Client: The site centres on the serine of an Asp-Ser-Leu motif, where acyl carrier proteins typically carry their phosphopantetheine arm. My target is an acyl carrier protein from Actinomycetes: MARTKEEIISGLAEVVEEVTGIEPSEVTEEKSFVDDLDIDSLSMVEIAVQLEDRYGVEIPDEDLGKLRTVGDAVSYVEKIEA

My starting binder is this antibody Fv: VH: QVQLQESGPGLVKPSETLSLTCTVSGFTDKHYESHWVRQAPGKGLEWLGVILHLGRTYYNTPFTSRLTISVDTSKNQFSLKLSSVTAADTAVYYCARNSRKEGHHWGQGTLVTVSS VL: EIVLTQSPDFQSVTPKEKVTITCRASQSVDEFLHWYQQKPDQSPKLLIKHATTLVSGIPSRFSGSGSGTDFTLTINSLEAEDAATYYCQQAGFKSRTFGQGTKLEIK

Predicted structure:
């Protein structure tokens, strides 16, 4: 069952809040994890682990480094579920 | 005002377990990282490991078989246990905590000497 | 394993001069590089986070630059209180690594 883009953003925002405390309303597609949301690399690793655990997917470290914006992460999840 | 304070024995015998506790006060953000760092006399800083607020730990590779970091949230404490110590483990041990909202904070450090 | 190599190990400098300290990583850490100051008998103090961002309360004479593997801490118009040991720290992975340190003394 494929999720909509909106469902993917919402799920990502929940994980980001759980790891960092950032309000889900701040987590929008154009936001950069580091520059806009002030999320460091260790928090990004934990976010990836939580996504893998929740959705049964794998996010290799090499792909994680390519996900600079929320939109990048959403697109990544969309490709896996397609 | 955030304060971190290391506590524990200042002298540990070789082959025994070094055990330290960091007590945190004034830190209100629940989304934190809790680190241990040490510094041998006259030497540089050496990162030991971290415990994240969700419980995941990462340890510096040389210490993975000897190091345990744990948390007691009911007491606002996190702890270090380093087993099978030798004189090479003599150092000032620092605890540190950081979060997005409250920034980076360090304890004053406590010297632990490993000697017979 | 990520190794951070600082240069120089030691520098004796005159007040009001510009000081440059470098840090080289054995592999890319992107922008995830921090600079700390440690004065004798004190805990480390964070100066710069993410290579370039000055921490609140740190004097503007401190600045950081670089990304990837090559990073620089600059102190413009050095003051006597800046006598300390300076460490870079990588934060681009699950672990943290410190450089070996650079000791600055003031003449």
């Amino acid at each position: 069952m494929a999720r909509t883009k909106e469902e993917i953003i919402s799920g990502l925002a929940e994980v980001v809040e759980e790891v960092t405390g950032i309000e889900p309303s701040e987590v929008t597609e154009e936001k950069s994890f580091v520059d806009d949301l002030d999320i460091d690399s260790l928090s990004m690793v934990e976010i990836a682990v939580q996504l893998e655990d929740r959705y049964g997917v794998e996010i290799p470290d090499e792909d994680l480094g390519k996900l600079r914006t929320v939109g990048d992460a959403v697109s990544y999840v969309e490709k896996i579920e397609a | 005002q955030v304060q971190l304070q290391e506590s524990g024995p200042g002298l540990v015998k070789p082959s025994e377990t070094l055990s330290l506790t960091c007590t945190v006060s004034g830190f209100t953000d629940k989304h934190y990282e809790s680190h241990w760092v040490r510094q041998a006399p006259g030497k540089g800083l050496e990162w030991l490991g971290v415990i994240l607020h969700l419980g995941r730990t990462y340890y510096n590779t040389p210490f993975t078989s000897r190091l345990t970091i744990s948390v007691d949230t009911s007491k606002n404490q996190f702890s270090l246990k380093l087993s099978s110590v030798t004189a090479a483990d003599t150092a000032v041990y620092y605890c540190a905590r950081n979060s997005r909202k409250e920034g980076h904070h360090w304890g004053q450090g406590t010297l632990v000497t490993v000697s017979s | 394993e990520i190794v951070l190599t600082q240069s120089p190990d030691f520098q004796s400098v005159t007040p009001k001069e510009k000081v440059t300290i470098t840090c080289r990583a054995s592999q890319s850490v992107d922008e995830f590089l921090h600079w700390y100051q440690q004065k004798p008998d004190q805990s480390p103090k964070l100066l710069i986070k993410h290579a370039t961002t000055l921490v609140s309360g740190i004097p503007s004479r401190f600045s950081g630059s670089g990304s990837g593997t090559d990073f620089t801490l600059t102190i413009n118009s050095l003051e006597a209180e800046d006598a300390a040991t300076y460490y870079c720290q990588q934060a681009g992975f699950k672990s943290r690594t410190f450089g070996q340190g650079t000791k600055l003394e003031i003449k």

Consultant: Every structure and change in binding I describe is computed, not measured. Numbering is sequential along each chain. Binder residues are marked VH or VL; unmarked ones belong to the target.

Client: VH Arg56, in CDR-H2, forms a salt bridge with Glu46 and rests against Val49. Does R56S make this a weaker binder?

Consultant: No, predicted binding is about unchanged, and the starting design stays. Serine hydrogen-bonds to Glu46, and VH Leu54 picks up Val19, which may offset the lost salt bridge.

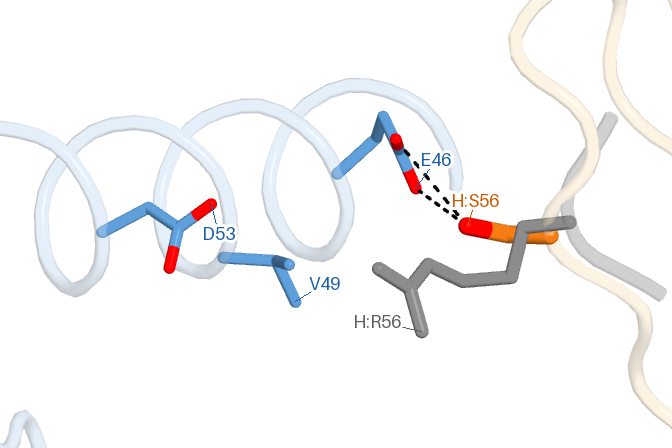
VH R56S, with the old side chain gray, the new one orange, and target Glu46, Val49 and Del53 blue. Throughout, dashed lines are the polar contacts of just the one model drawn; some don't hold up in repeat predictions, and the text doesn't count them.

Client: Which way does affinity shift with VH R56E, which replaces that same partner of Glu46 with an acid?

Consultant: Downward; affinity is predicted to drop. The glutamate hardly reaches Glu46. Since serine is tolerated, repulsion between acids is a likelier cause than losing arginine.

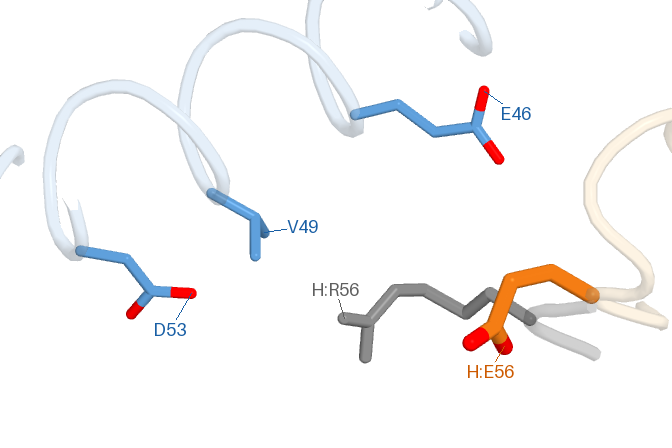
VH R56E with target Glu46, Val49 and Asp53.

Client: VH His104, in CDR-H3, has no lasting contact with the target. Weaker or stronger with H104F?

Consultant: Stronger in the prediction, making this the best design so far. Phenylalanine makes no lasting contact either. Elsewhere, VH Tyr58 gains Val45 and VL Arg96 hydrogen-bonds to Ser41, while VL Glu31 is no longer close to Asp35 and VL Phe32 loses Asp40. The effect may be indirect; no contact at the mutated position explains it.

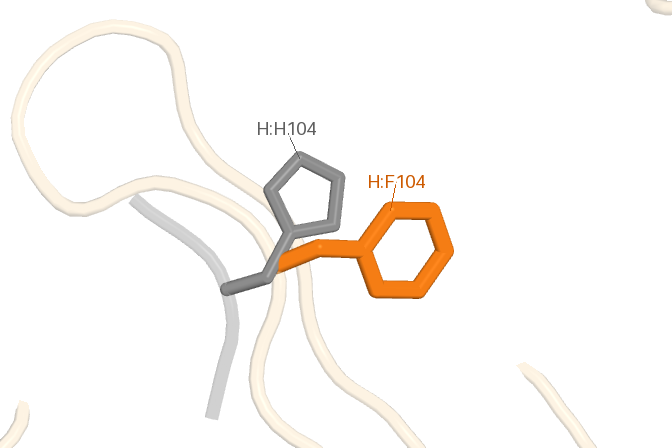
VH H104F, with no target residue near enough to draw.

Client: VH Arg100 lies against Ile22 and Asp38 and hydrogen-bonds to the Leu37 backbone. Does R100E weaken binding?

Consultant: Yes, predicted binding is far weaker. The glutamate sits near Asp40 and the binder shifts: VH His31 loses Thr20 and Gly21, while VH Arg56 gains salt bridges to Glu52 and Asp53. The mutation probably removes an anchor and adds repulsion in an acidic loop.

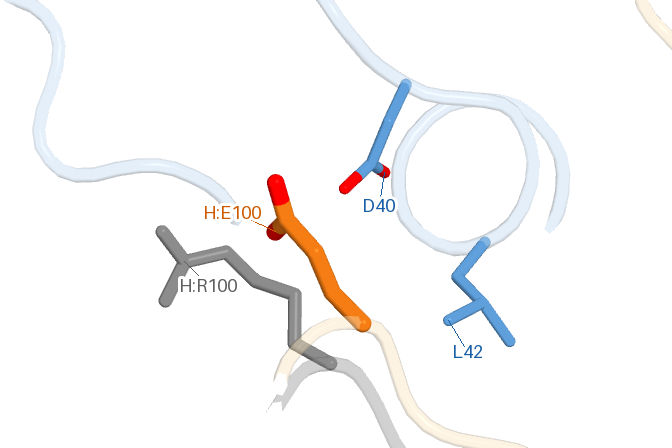
VH R100E, the old binder overlaid on the new pose, with target Asp40 and Leu42.

Client: VH Leu54 touches Glu18 and Glu46, and VL Phe32 touches Val34 and Ser41. Predict the direction for VH L54N + VL F32Q.

Consultant: Downward; expected affinity falls. Asparagine hydrogen-bonds to Glu46 and glutamine meets Asp40, but VH Arg100 loses Asp38, and the salt bridge from VL Lys94 to Asp61 goes. Polar contacts may not repay the lost hydrophobic packing, though neither mutation can be blamed alone.

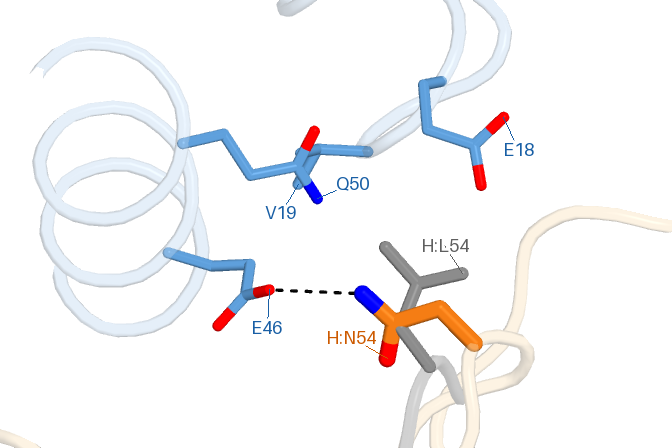
VH L54N with target Glu18, Val19, Glu46 and Gln50.

Client: VH His53 hydrogen-bonds to the backbone of Glu18 and Val19. Weaker or stronger with H53K?

Consultant: Far weaker, by prediction. This mutant cannot be placed reliably on the target, so its contacts are unknown. Perhaps flexible lysine cannot reproduce the ring's hydrogen-bond geometry, however suitable its charge seems.

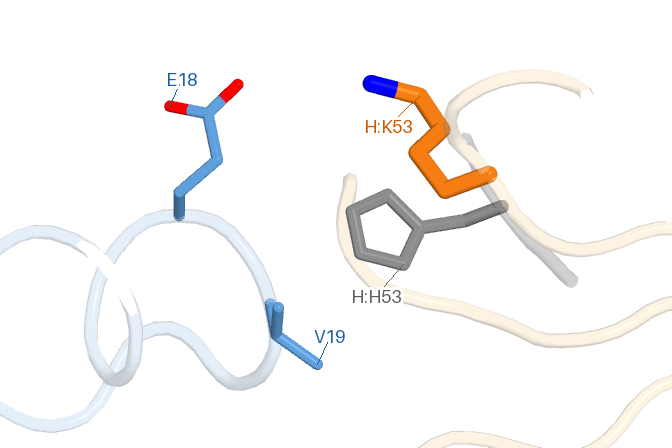
VH H53K with target Glu18 and Val19.

Client: VL Asp30, in CDR-L1, only grazes Gly65. Does D30L make a weaker binder?

Consultant: No, a stronger one is predicted, and it joins VH H104F in the best design so far. Leucine settles against Gly65. Glycine leaves the helix backbone exposed, and a nonpolar side chain plausibly covers it better. Shedding a negative charge may also help against this acidic target.

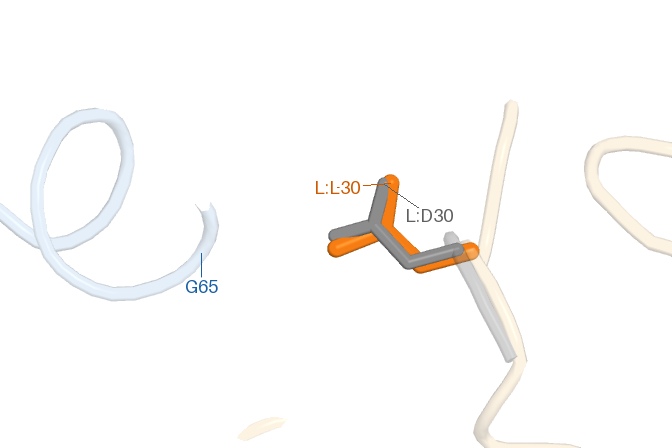
VL D30L with target Gly65.

Client: Take VH Arg100 again, on Ile22, Leu37 and Asp38, and VL Phe32, on Val34 and Ser41. Where does VH R100M + VL F32N move affinity?

Consultant: Sharply downward in the model. Methionine only brushes Asp38, Asp40 and Ser43, and asparagine keeps just Ser41. VL Lys49 also loses its salt bridge to Asp38. The mutations cannot be separated, but both mutants lacking this arginine fare badly, consistent with an anchoring role.

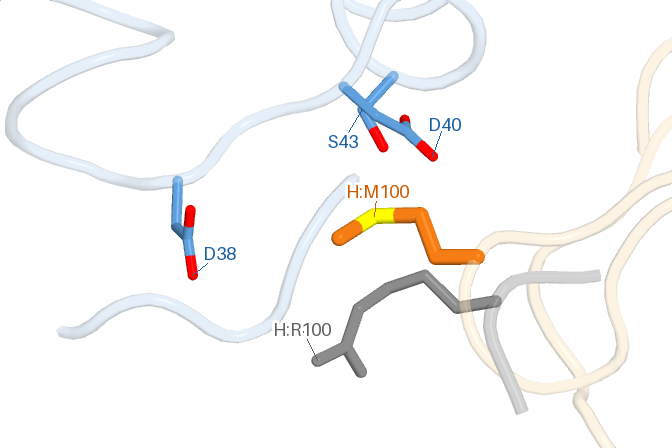
VH R100M, the old binder overlaid on the new pose, with target Asp38, Asp40 and Ser43.

Client: VH Glu33 touches Leu42 and sits near the like charge of Asp40; VH Ser34 has no stable contact. Weaker or stronger with VH E33Q + S34D?

Consultant: Stronger, as computed, and both enter the best design so far. Glutamine keeps Leu42 and hydrogen-bonds to Asp40 and Ser43, although VH His53 loses its bond to Val19. VH Asp34 makes no stable contact. Trading repulsion for hydrogen bonds is a plausible reason, but no mutant isolates it.

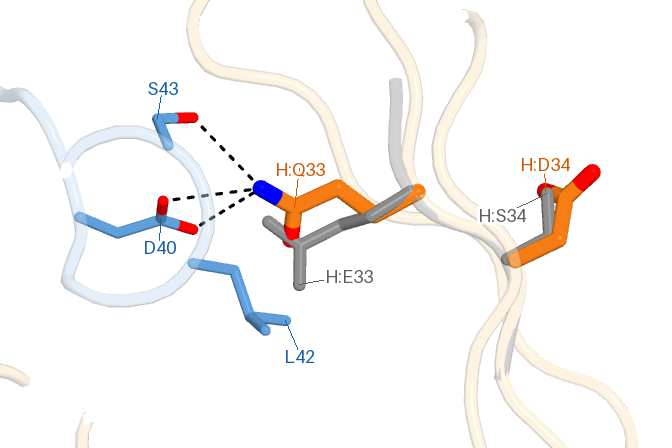
VH E33Q + S34D with target Asp40, Leu42 and Ser43.

Client: VL Ala91, in CDR-L3, hydrogen-bonds through its backbone to Ser41. Does A91R weaken binding?

Consultant: Yes, the predicted loss is large. Arginine keeps that bond and even adds a salt bridge to Asp40, while VL His50 loses its contact with Asp40. There may be too little room for so long a side chain.

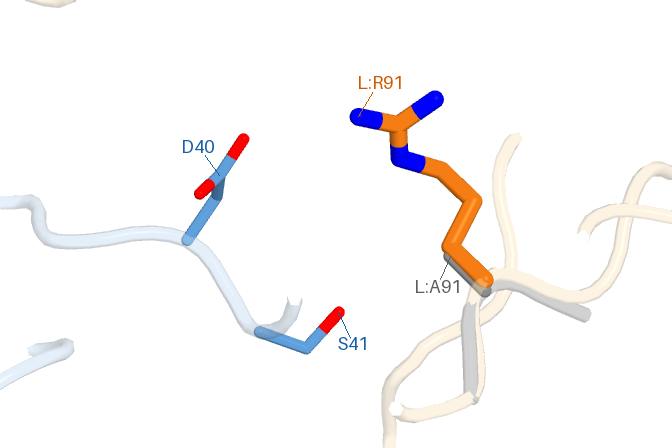
VL A91R with target Asp40 and Ser41.

Client: Predict the direction for VL A91H, at that same alanine beside Ser41.

Consultant: Downward; modelled affinity drops, though less than with arginine. Its backbone bond survives, but the one from neighbouring VL Gly92 to Ser41 is lost. Both replacements suggest that bulk disturbs this spot.

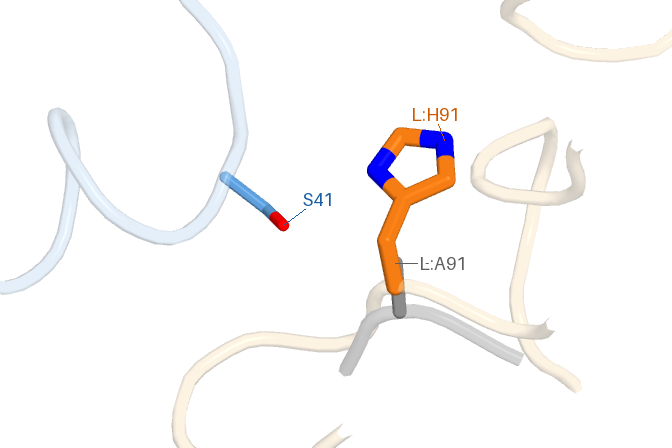
VL A91H with target Ser41.

Client: VL Phe93 nestles among Ser41, Val45, Asp61, Leu64 and Gly65. Weaker or stronger with F93Y?

Consultant: Neither; predicted binding is similar, so phenylalanine stays. Tyrosine keeps Val45 and Leu64 and hydrogen-bonds to the Gly65 backbone, perhaps balancing the packing it gives up.

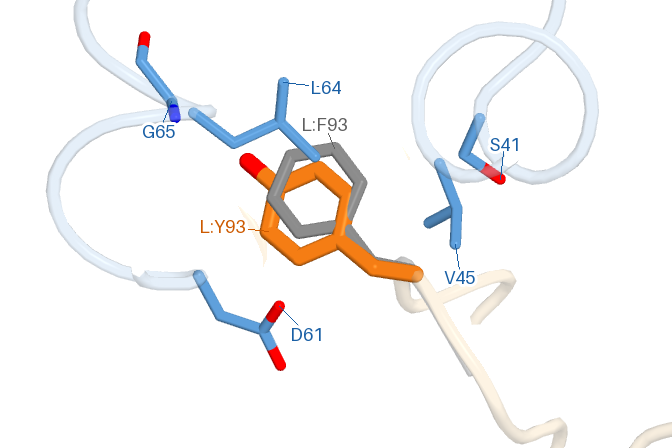
VL F93Y with target Ser41, Val45, Asp61, Leu64 and Gly65.

Client: VH Gln33 bonds to Asp40 and Ser43 and touches Leu42, while VL Phe93 covers the patch just described. Does VH Q33T + VL F93Q make a weaker binder?

Consultant: Yes, a much weaker one is expected. Threonine scarcely meets Leu42, and the new glutamine has no consistent contact. VH Arg56 loses its salt bridge, and VH Tyr58 loses Leu42. Giving up both hydrogen bonds and aromatic packing probably explains it, in unknown shares.

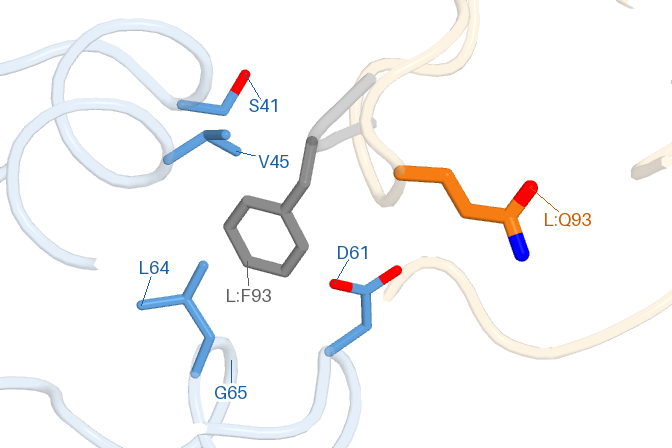
VL F93Q with target Ser41, Val45, Asp61, Leu64 and Gly65.

Client: VH Asn98 hydrogen-bonds to Asp40; VL Arg96 bonds to Ser41 and touches Leu42. Which direction for VH N98D + VL R96F?

Consultant: Neither; computed affinity is about level, and the pair is not kept. Phenylalanine retains Leu42, but those hydrogen bonds go and aspartate puts a like charge near Asp40. The contacts don't explain this tolerance.

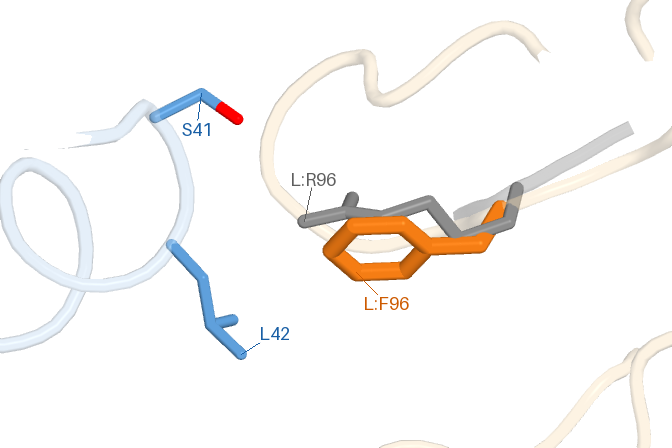
VL R96F with target Ser41 and Leu42.

Client: VL Glu31 forms a salt bridge with Arg68. Weaker or stronger with E31W?

Consultant: Neither, in the prediction, so glutamate stays. Tryptophan leans on Val34 instead, apparently exchanging a salt bridge for packing of similar worth.

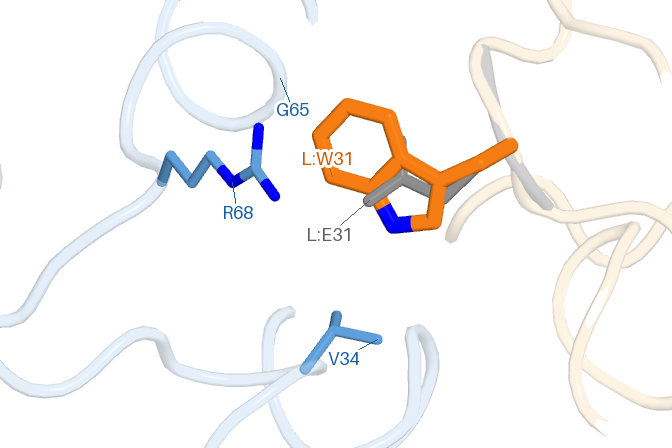
VL E31W with target Val34, Gly65 and Arg68.

Client: Which design comes out best overall?

Consultant: The one with VH E33Q + S34D + H104F and VL D30L. Its interface is confidently modelled, and it is predicted to bind far better than the start: VH: QVQLQESGPGLVKPSETLSLTCTVSGFTDKHYQDHWVRQAPGKGLEWLGVILHLGRTYYNTPFTSRLTISVDTSKNQFSLKLSSVTAADTAVYYCARNSRKEGFHWGQGTLVTVSS VL: EIVLTQSPDFQSVTPKEKVTITCRASQSVLEFLHWYQQKPDQSPKLLIKHATTLVSGIPSRFSGSGSGTDFTLTINSLEAEDAATYYCQQAGFKSRTFGQGTKLEIK

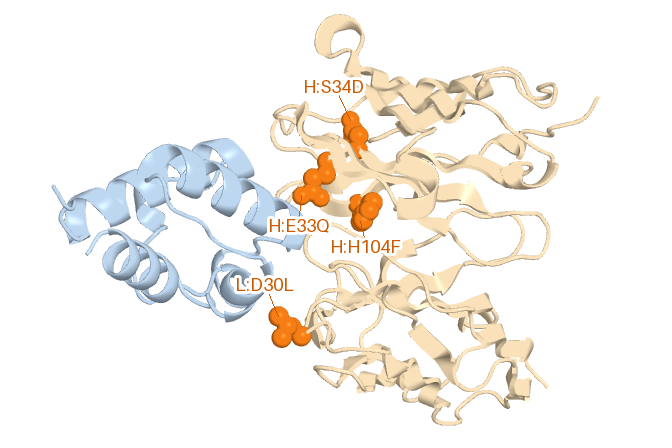
The final complex, target pale blue and binder pale orange, with side chains that differ from the start as orange spheres.

Client: What does this target want from a binder?

Consultant: The predictions favor a close fit around Asp40, Ser41 and Leu42. That means a neutral hydrogen-bonding side chain such as VH Gln33, a small one at VL Ala91, and nonpolar cover for Leu42 from VH Val50, VH Leu52 and VH Tyr58. They favor keeping VH His53 and VH Arg100, which grip the target's backbone, along with VL Leu30 over Gly65 and VH Phe104 away from direct contact. Aromatic rings at VL positions 32 and 93 also look preferable, though they are only removed in paired mutations.

The salt bridges of VH Arg56 and VL Glu31 appear replaceable by other contacts. The predictions argue against acids at VH positions 56 and 100, lysine at VH position 53, and bulk at VL position 91, even when it brings a new salt bridge.